Target, 8-oxo-dGTP diphosphatase from Planctomycetia: MPNRHEPSPPVHFPPGSPNPRGRRGVVAIILRENHFLVIRRSQFVSAPGLLCFAGGGIEAGESESEALVREMREELALEVLPGERVWQSVTAWGTQLAWWTAEIPAESTPVPNPAEVEEVLWLPASELRIRAGMLPSMPQFLDAWSAGHLKLPISPH

Starting antibody Fv, numbered sequentially along each chain: VH: EVHLVESGGALVKPGGSLKLSCAASGFNLSSYPTSWVRQTPDKRLEWVATITGGGAYKYYPDSVKGQFTISRDNAKNTLYLQMSSLKSEDTAMYYCSISLSDDESYWGQGTSVTVSS VL: DVLMTQTPLSLPVSLGDQASISCKSSQSVTPRSWTNDLEWYLQKPGQSPKLLVYKISNRASGVPDRFSGSGSGTDFTLKISRVEAEDLGTYYCFQPLEESGAFGGGTKLEIK

Here is the predicted structure of the unmutated complex.
Amino acid sequence: MPNRHEPSPPVHFPPGSPNPRGRRGVVAIILRENHFLVIRRSQFVSAPGLLCFAGGGIEAGESESEALVREMREELALEVLPGERVWQSVTAWGTQLAWWTAEIPAESTPVPNPAEVEEVLWLPASELRIRAGMLPSMPQFLDAWSAGHLKLPISPH
Amino acid sequence: EVHLVESGGALVKPGGSLKLSCAASGFNLSSYPTSWVRQTPDKRLEWVATITGGGAYKYYPDSVKGQFTISRDNAKNTLYLQMSSLKSEDTAMYYCSISLSDDESYWGQGTSVTVSS
Amino acid sequence: DVLMTQTPLSLPVSLGDQASISCKSSQSVTPRSWTNDLEWYLQKPGQSPKLLVYKISNRASGVPDRFSGSGSGTDFTLKISRVEAEDLGTYYCFQPLEESGAFGGGTKLEIK
Repeated sequence: MPNRHEPSPPVHFPPGSPNPRGRRGVVAIILRENHFLVIRRSQFVSAPGLLCFAGGGIEAGESESEALVREMREELALEVLPGERVWQSVTAWGTQLAWWTAEIPAESTPVPNPAEVEEVLWLPASELRIRAGMLPSMPQFLDAWSAGHLKLPISPH
Repeated sequence: EVHLVESGGALVKPGGSLKLSCAASGFNLSSYPTSWVRQTPDKRLEWVATITGGGAYKYYPDSVKGQFTISRDNAKNTLYLQMSSLKSEDTAMYYCSISLSDDESYWGQGTSVTVSS
Repeated sequence: DVLMTQTPLSLPVSLGDQASISCKSSQSVTPRSWTNDLEWYLQKPGQSPKLLVYKISNRASGVPDRFSGSGSGTDFTLKISRVEAEDLGTYYCFQPLEESGAFGGGTKLEIK
């Protein structure tokens, strides 16, 4: 359905929080049979070896959904269909992260780009809650989900 | 004009507690991530806490996690650092710091904390 | 945690000399594109630190063009093409990471 200047209900985030370093990123929430697509960060990126969802920076002139598609191609050789922006978070230095659901074809197999991704894991929420070695944004996401600040097609409990 | 003024530094005994303040003017603290950074006597700088704009998240290095708490009073436009169980290695000049944009970084003058028996 | 190693610790110069300061990260900072960030600060005697360079190579507002930052991966450099008296002080690199931040140990730029 075309956009007619009546916007989708806004994703509430504290009033357009300033972004002093001008950095914005996207995070992909990909679910298959109640398991999340999780990456282990390579030794060539910050926070090496830690687990997170796939994602990356939004480039100049790029929409959030365009960045999501590009990053999934670059990191995992995946062609994703963007879903919805379901959550927003801010890192320690003010980077604004937009969290998007995304779908992949049933037969898709992620192929890690070793420059950025060491391995791919499919993990249920219960394992994410107890695993050591996650980026702090991961427990923040899980807490927000449990508190009802974002909705997914599976129960947070 | 953007201005940050730290206060509350003191001489304290090991195991003691102290609350530092950073009064901000020229902008609203509530809109920006703000940080505490300390400088030890050997002149090394160490980041010790950040609170996000809106206040939803607080970040600390492992060295002070569970010992320091950052907070903010929006009505007073003031940032705080609550320190407990102080040790001699916490002796430092404590600065508050903010970035308003990529190229606009502001630091206060610092407030001195000495932990000594 | 990331360790940022600066060399040299002390850099004596004559006015008008070129100066070069190295900062090396214990971890690569090659992108994810949002995390490729490295800053340089100058702390003049009796003052708090002030930003010189952000995002590796961009000079902060009011910083003279004799300052230039460069680097990638784990290795970063700040160069001063002609040192002036106002440049004296201690230089720190800083790496803002997603949930943390790390300063280098400092390099004192001083007159011979």

All structures and binding outcomes here are computed, and none has been measured in an experiment.

## Design 1

What does VL E98R/E99F do to the starting antibody? It is predicted to weaken binding greatly. In CDR-L3, VL E98 shared a backbone hydrogen bond with target A92, and VL E99 lay against target P136. The mutant cannot be placed reliably, so neither mutation can be singled out.

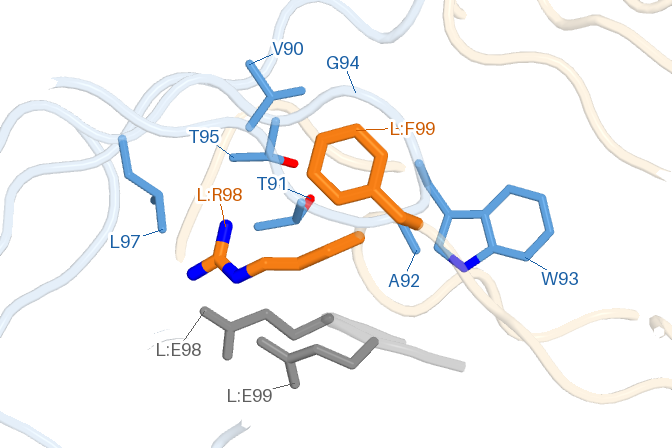
VL E98R/E99F laid onto the parent's pose near target T91, A92 and W93, with old side chains gray, new ones orange and target residues blue. Only one of the repeated predictions is pictured each time, with dashes for its possible hydrogen bonds; the text counts only contacts that most of the models share.

## Design 2

How does VL N36D fare? By the model, it is more likely to bind, and it becomes the parent. This CDR-L1 asparagine had no lasting contact, whereas aspartate grazes target R23, and VL P96 now meets target R21. A negative charge near these arginines plausibly helps.

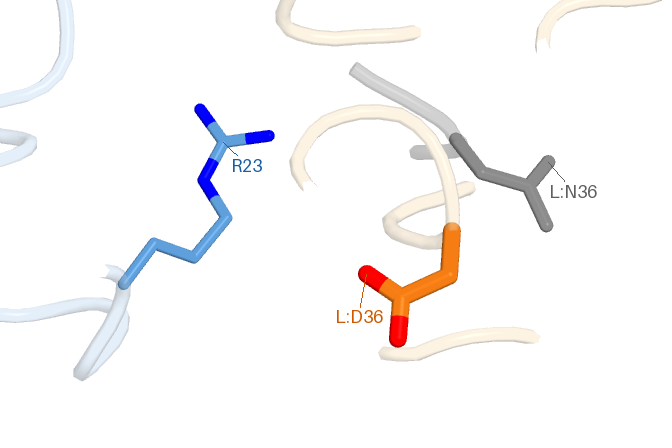
VL N36D with target R23.

## Design 3

What follows from VL P31G/R32K? Predicted binding is essentially unchanged, so the parent stays. In CDR-L1, VL R32 bonded to the target F53 backbone, close to the like charge of target R41. Lysine instead bonds to the target G55 backbone and forms salt bridges with target E75 and E116, without net benefit. VL 31 makes no stable contact in either form.

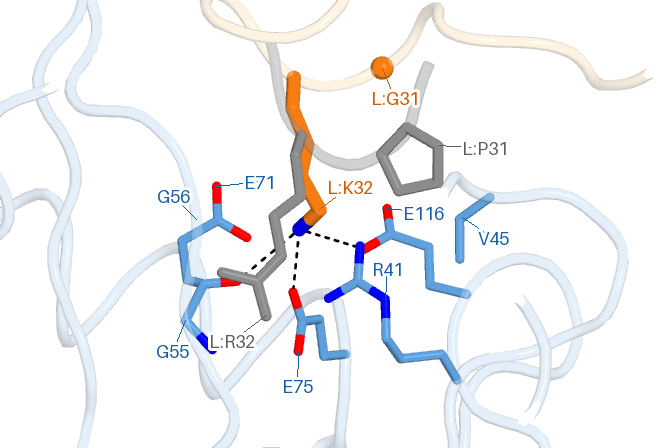
VL P31G/R32K with target R41, G55, E75 and E116.

## Design 4

What happens with VH G54P and VL E98D together? The pair is predicted to strengthen binding greatly, and both are carried forward. In CDR-H2, proline rests against target V11 and F13, where glycine had no lasting contact. VL E98 touched target T91; the shorter aspartate forms a salt bridge with target R23 and hydrogen bonds with target T91, T95 and the A92 backbone. Added nonpolar contact and a better-placed acid could both contribute, but their shares are unknown.

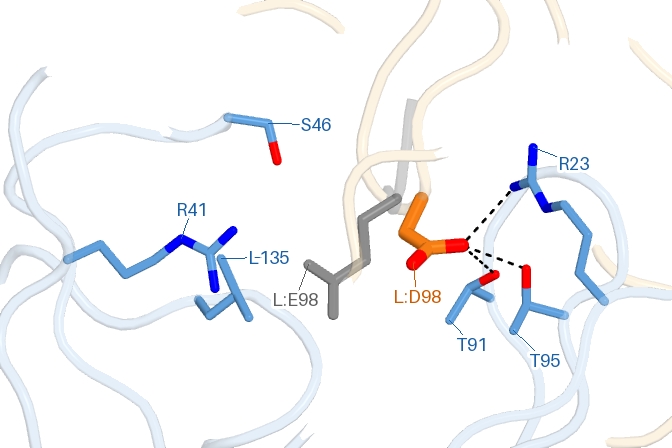
VL E98D with target R23, T91 and T95.

## Design 5

Where does VH S35E/L100P lead? It is far less likely to bind, by the model, and yields no dependable pose. VH S35 in CDR-H1 sat against target W93, and VH L100 in CDR-H3 brushed target P20. Glutamate may bury a charge beside the tryptophan, or proline may distort the loop.

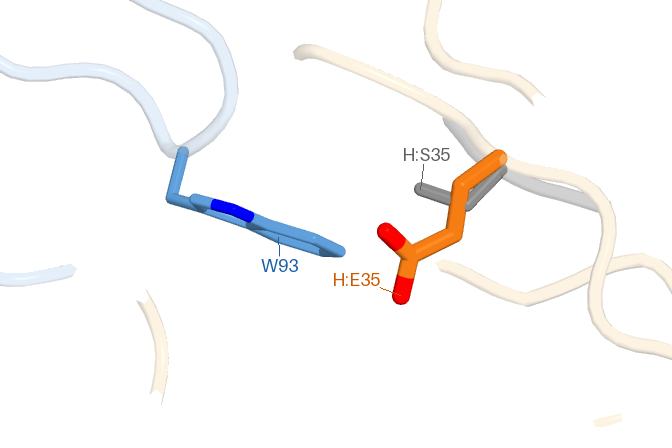
VH S35E laid onto the parent's pose beside target W93.

## Design 6

What is the effect of VL R32N? The model predicts much weaker binding. Arginine lay against target G55, while asparagine hydrogen-bonds to target E116, and some CDR-H2 contacts disappear. Since lysine was tolerated in design 3, this position may need a long, positive side chain, despite nearby target R41.

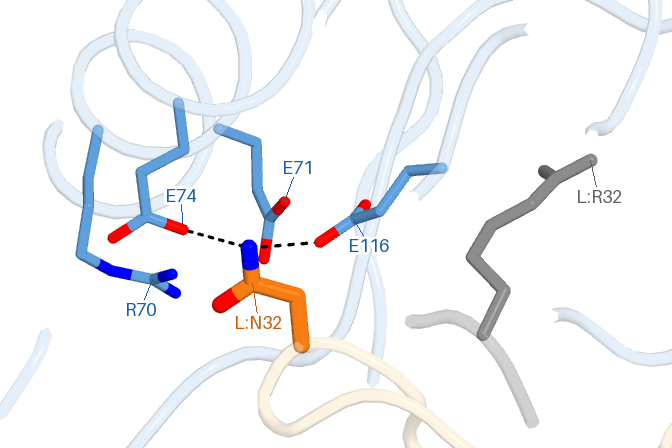
VL R32N, with the parent laid onto the new pose, near target E71, E74 and E116.

## Design 7

How does CDR-L3 respond to VL L97M/E99I? Predicted binding weakens sharply. Methionine keeps the backbone bond to target W93 and adds contact with target S46; isoleucine keeps target L135 and P136 and adds A47. These local gains do not explain the result, though VH P33 loses target W93 and VH P54 loses target V11.

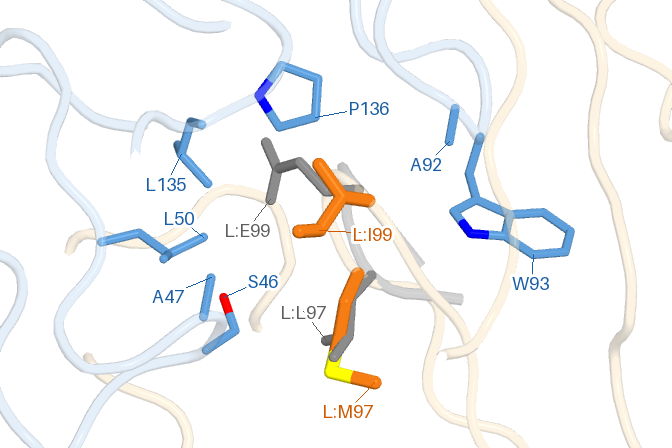
VL L97M/E99I with target S46, A47, W93, L135 and P136.

## Design 8

What comes of VH G55F/Y59T? This CDR-H2 pair is much less likely to bind, by the model, with no trustworthy pose. The VH G55 backbone bonded to target S8. VH Y59 covered target T91, A92 and P136 and hydrogen-bonded to target Q140 and the V90 backbone. Threonine is probably too short to do this, though the bulky phenylalanine may also matter.

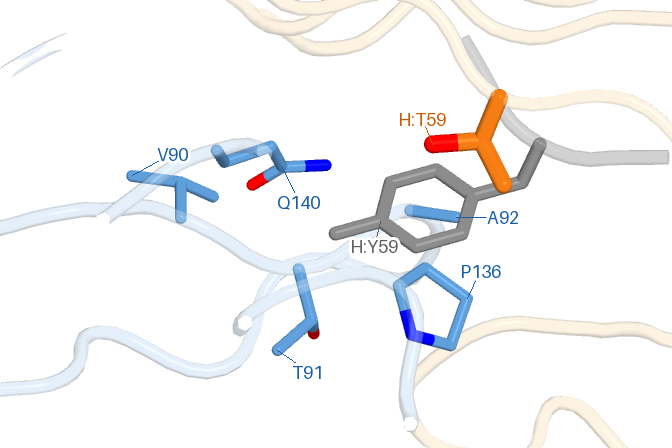
VH Y59T with target V90, T91, A92, P136 and Q140.

## Design 9

And VH G55S? It leaves predicted binding about level and is not kept. The backbone bond to target S8 goes, as do VH Y57's contacts with target S8, V11 and S89. These contacts appear dispensable, at least with a small replacement.

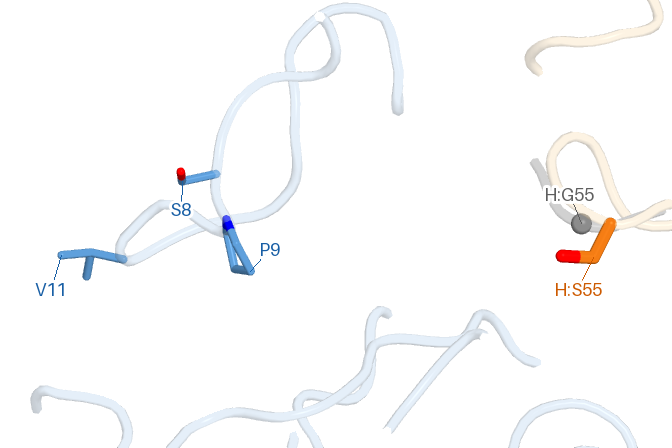
VH G55S with target S8, P9 and V11.

## Design 10

What does VH Y59G do? It is predicted to weaken binding severely, and the pose becomes uncertain. Glycine has neither a ring to cover target T91, A92 and P136 nor a hydroxyl for target V90 and Q140. Losing this tyrosine could therefore have been enough to account for design 8.

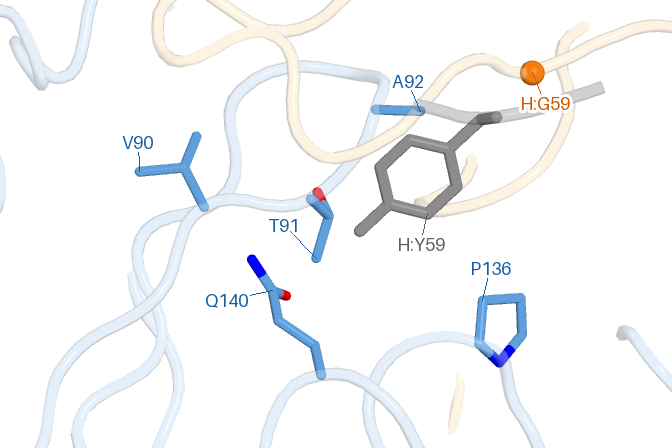
VH Y59G with target V90, T91, A92, P136 and Q140.

## Design 11

How does VL W34Y/P96E compare with the parent? The model makes it far less likely to bind. In CDR-L1, tyrosine retains tryptophan's contacts with target G57 and T95 and adds others, but loses target R23. In CDR-L3, proline touched target R21 and W93 and bonded through its backbone to target R23; glutamate forms salt bridges with those arginines. The pose shifts, however, and CDR-H1 loses contacts.

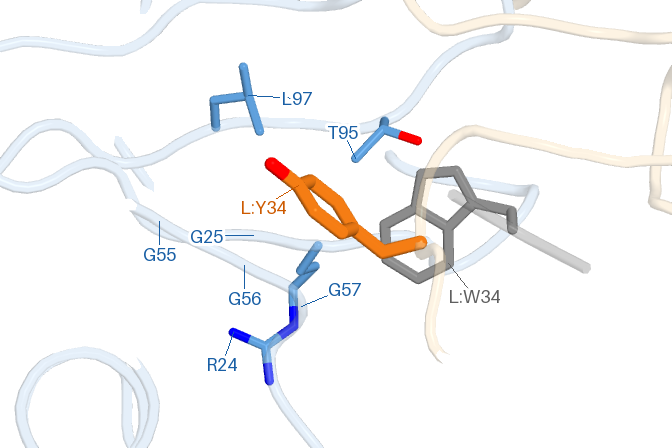
VL W34Y with target G25, G56, G57 and T95.

## Design 12

What about VL P96E alone? Again, predicted binding is much weaker. The salt bridges to target R21 and R23 form, but the antibody moves: VH Y32 leaves target P18, VH P33 leaves target P20, and VH S35 leaves target W93. This mutation suffices for a large loss, so the effect of VL W34Y remains unknown.

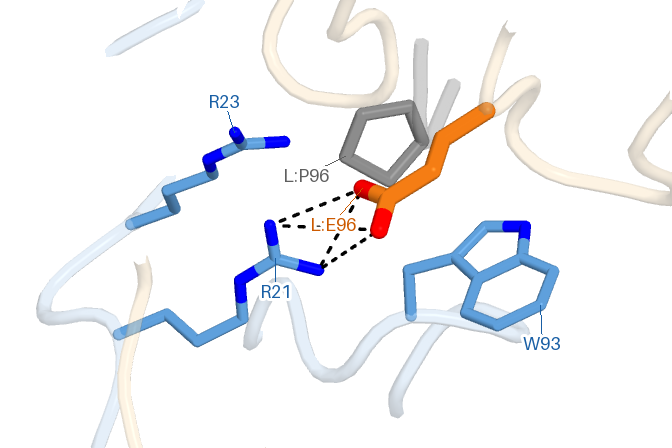
VL P96E with target R21, R23 and W93.

## Design 13

What does the opposite charge, VL P96R, bring? It too is predicted to weaken binding greatly. Arginine still touches target W93 but sits near the positive target R23, and the same CDR-H1 contacts vanish as the pose shifts. Repulsion may contribute, but cannot explain the similar result with glutamate.

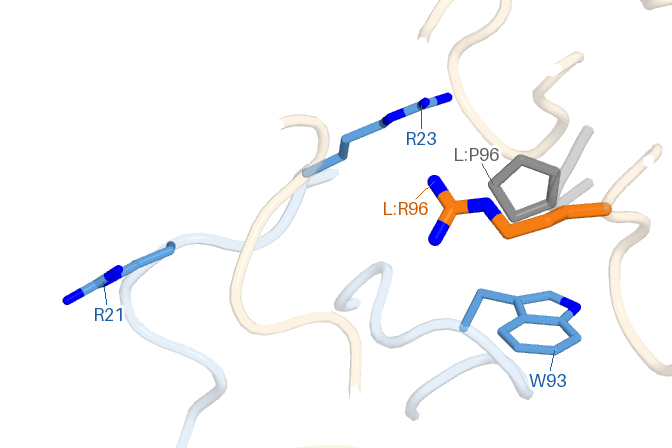
VL P96R with target R21, R23 and W93.

## Design 14

How does VL P96K turn out? It is less likely to bind, by the model, though the drop is smaller. Lysine keeps only target W93, and CDR-H1 is displaced again. All three substitutions move the antibody, suggesting that proline's compact, rigid ring sets the fit here.

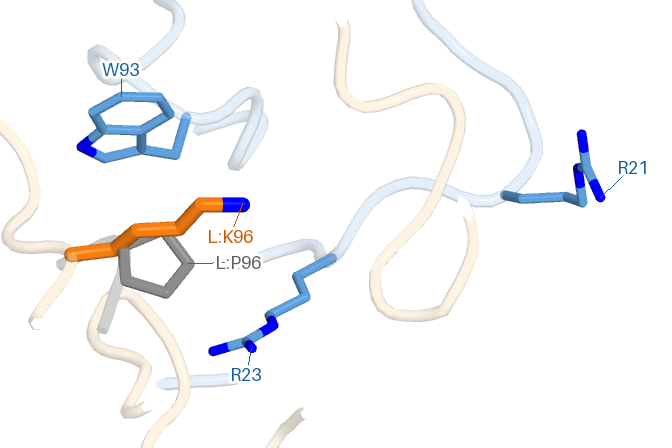
VL P96K with target R21, R23 and W93.

## Design 15

What happens with VH P33L? Binding is predicted to weaken substantially. This CDR-H1 proline touched both target P20 and W93, whereas leucine touches only W93. VH P54 also loses target V11 and F13, so the larger side chain may push the neighboring loop away.

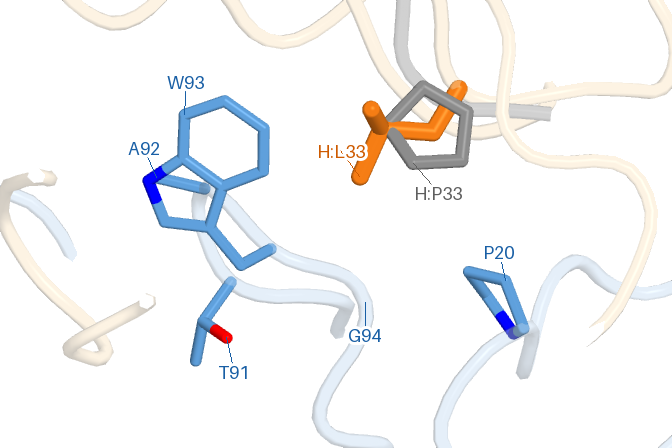
VH P33L with target P20 and W93.

## Design 16

What is the result of VH Y59F? The model predicts a large loss of binding. The ring still covers target T91, A92 and P136, but the hydrogen bonds to target V90 and Q140 are gone, along with some VL contacts to target R23 and G55. The hydroxyl thus appears essential, consistent with the glycine and threonine designs.

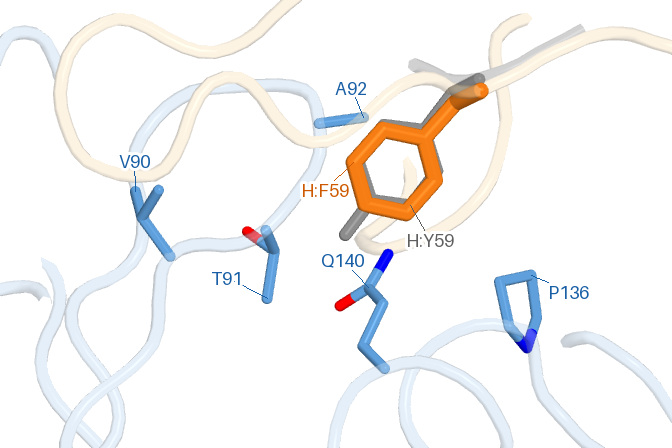
VH Y59F with target V90, T91, A92, P136 and Q140.

## What the predictions favor

Design 4 is the best overall. It carries VH G54P and VL N36D/E98D, has a confidently modelled interface, and is predicted to bind far more strongly than the starting antibody.

Its sequence: VH: EVHLVESGGALVKPGGSLKLSCAASGFNLSSYPTSWVRQTPDKRLEWVATITGPGAYKYYPDSVKGQFTISRDNAKNTLYLQMSSLKSEDTAMYYCSISLSDDESYWGQGTSVTVSS VL: DVLMTQTPLSLPVSLGDQASISCKSSQSVTPRSWTDDLEWYLQKPGQSPKLLVYKISNRASGVPDRFSGSGSGTDFTLKISRVEAEDLGTYYCFQPLDESGAFGGGTKLEIK

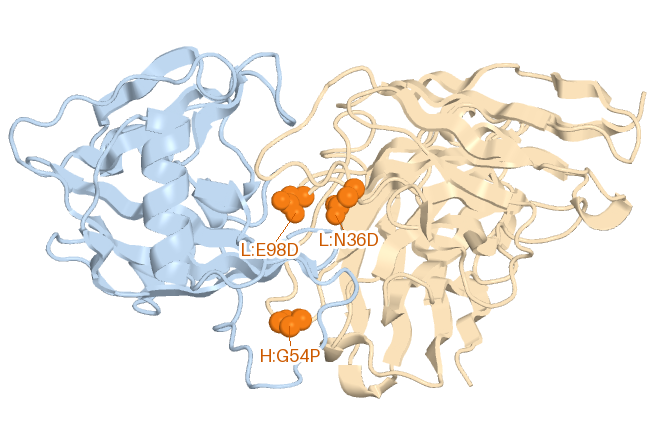
The final complex, with the target pale blue, the antibody pale orange and side chains that differ from the start as orange spheres.

The predictions favor a close fit around target W93, supplied by VH P33, S35 and W47 and VL F94 and P96, with backbone hydrogen bonds from CDR-L3. Beside it, target V90 to A92, P136 and Q140 call for tyrosine at VH 59, with both ring and hydroxyl.

Target R21 and R23 favor well-placed acids: VL E39, D37 and D98 form salt bridges, with VL D36 nearby. Proline at VH 54 suits the nonpolar target V11 and F13, although it was tested only alongside VL E98D. VL 32 appears to need arginine or lysine, while VH 55 accepts glycine or serine.

The predictions argue against a charged residue at VL 96, leucine at VH 33, asparagine at VL 32 and any loss of the VH Y59 hydroxyl. The VL 97 to 99 stretch also warrants caution, since both paired mutations that replaced VL E99 with a nonpolar residue fared poorly. Even new salt bridges bring no predicted benefit when the rest of the antibody shifts out of place.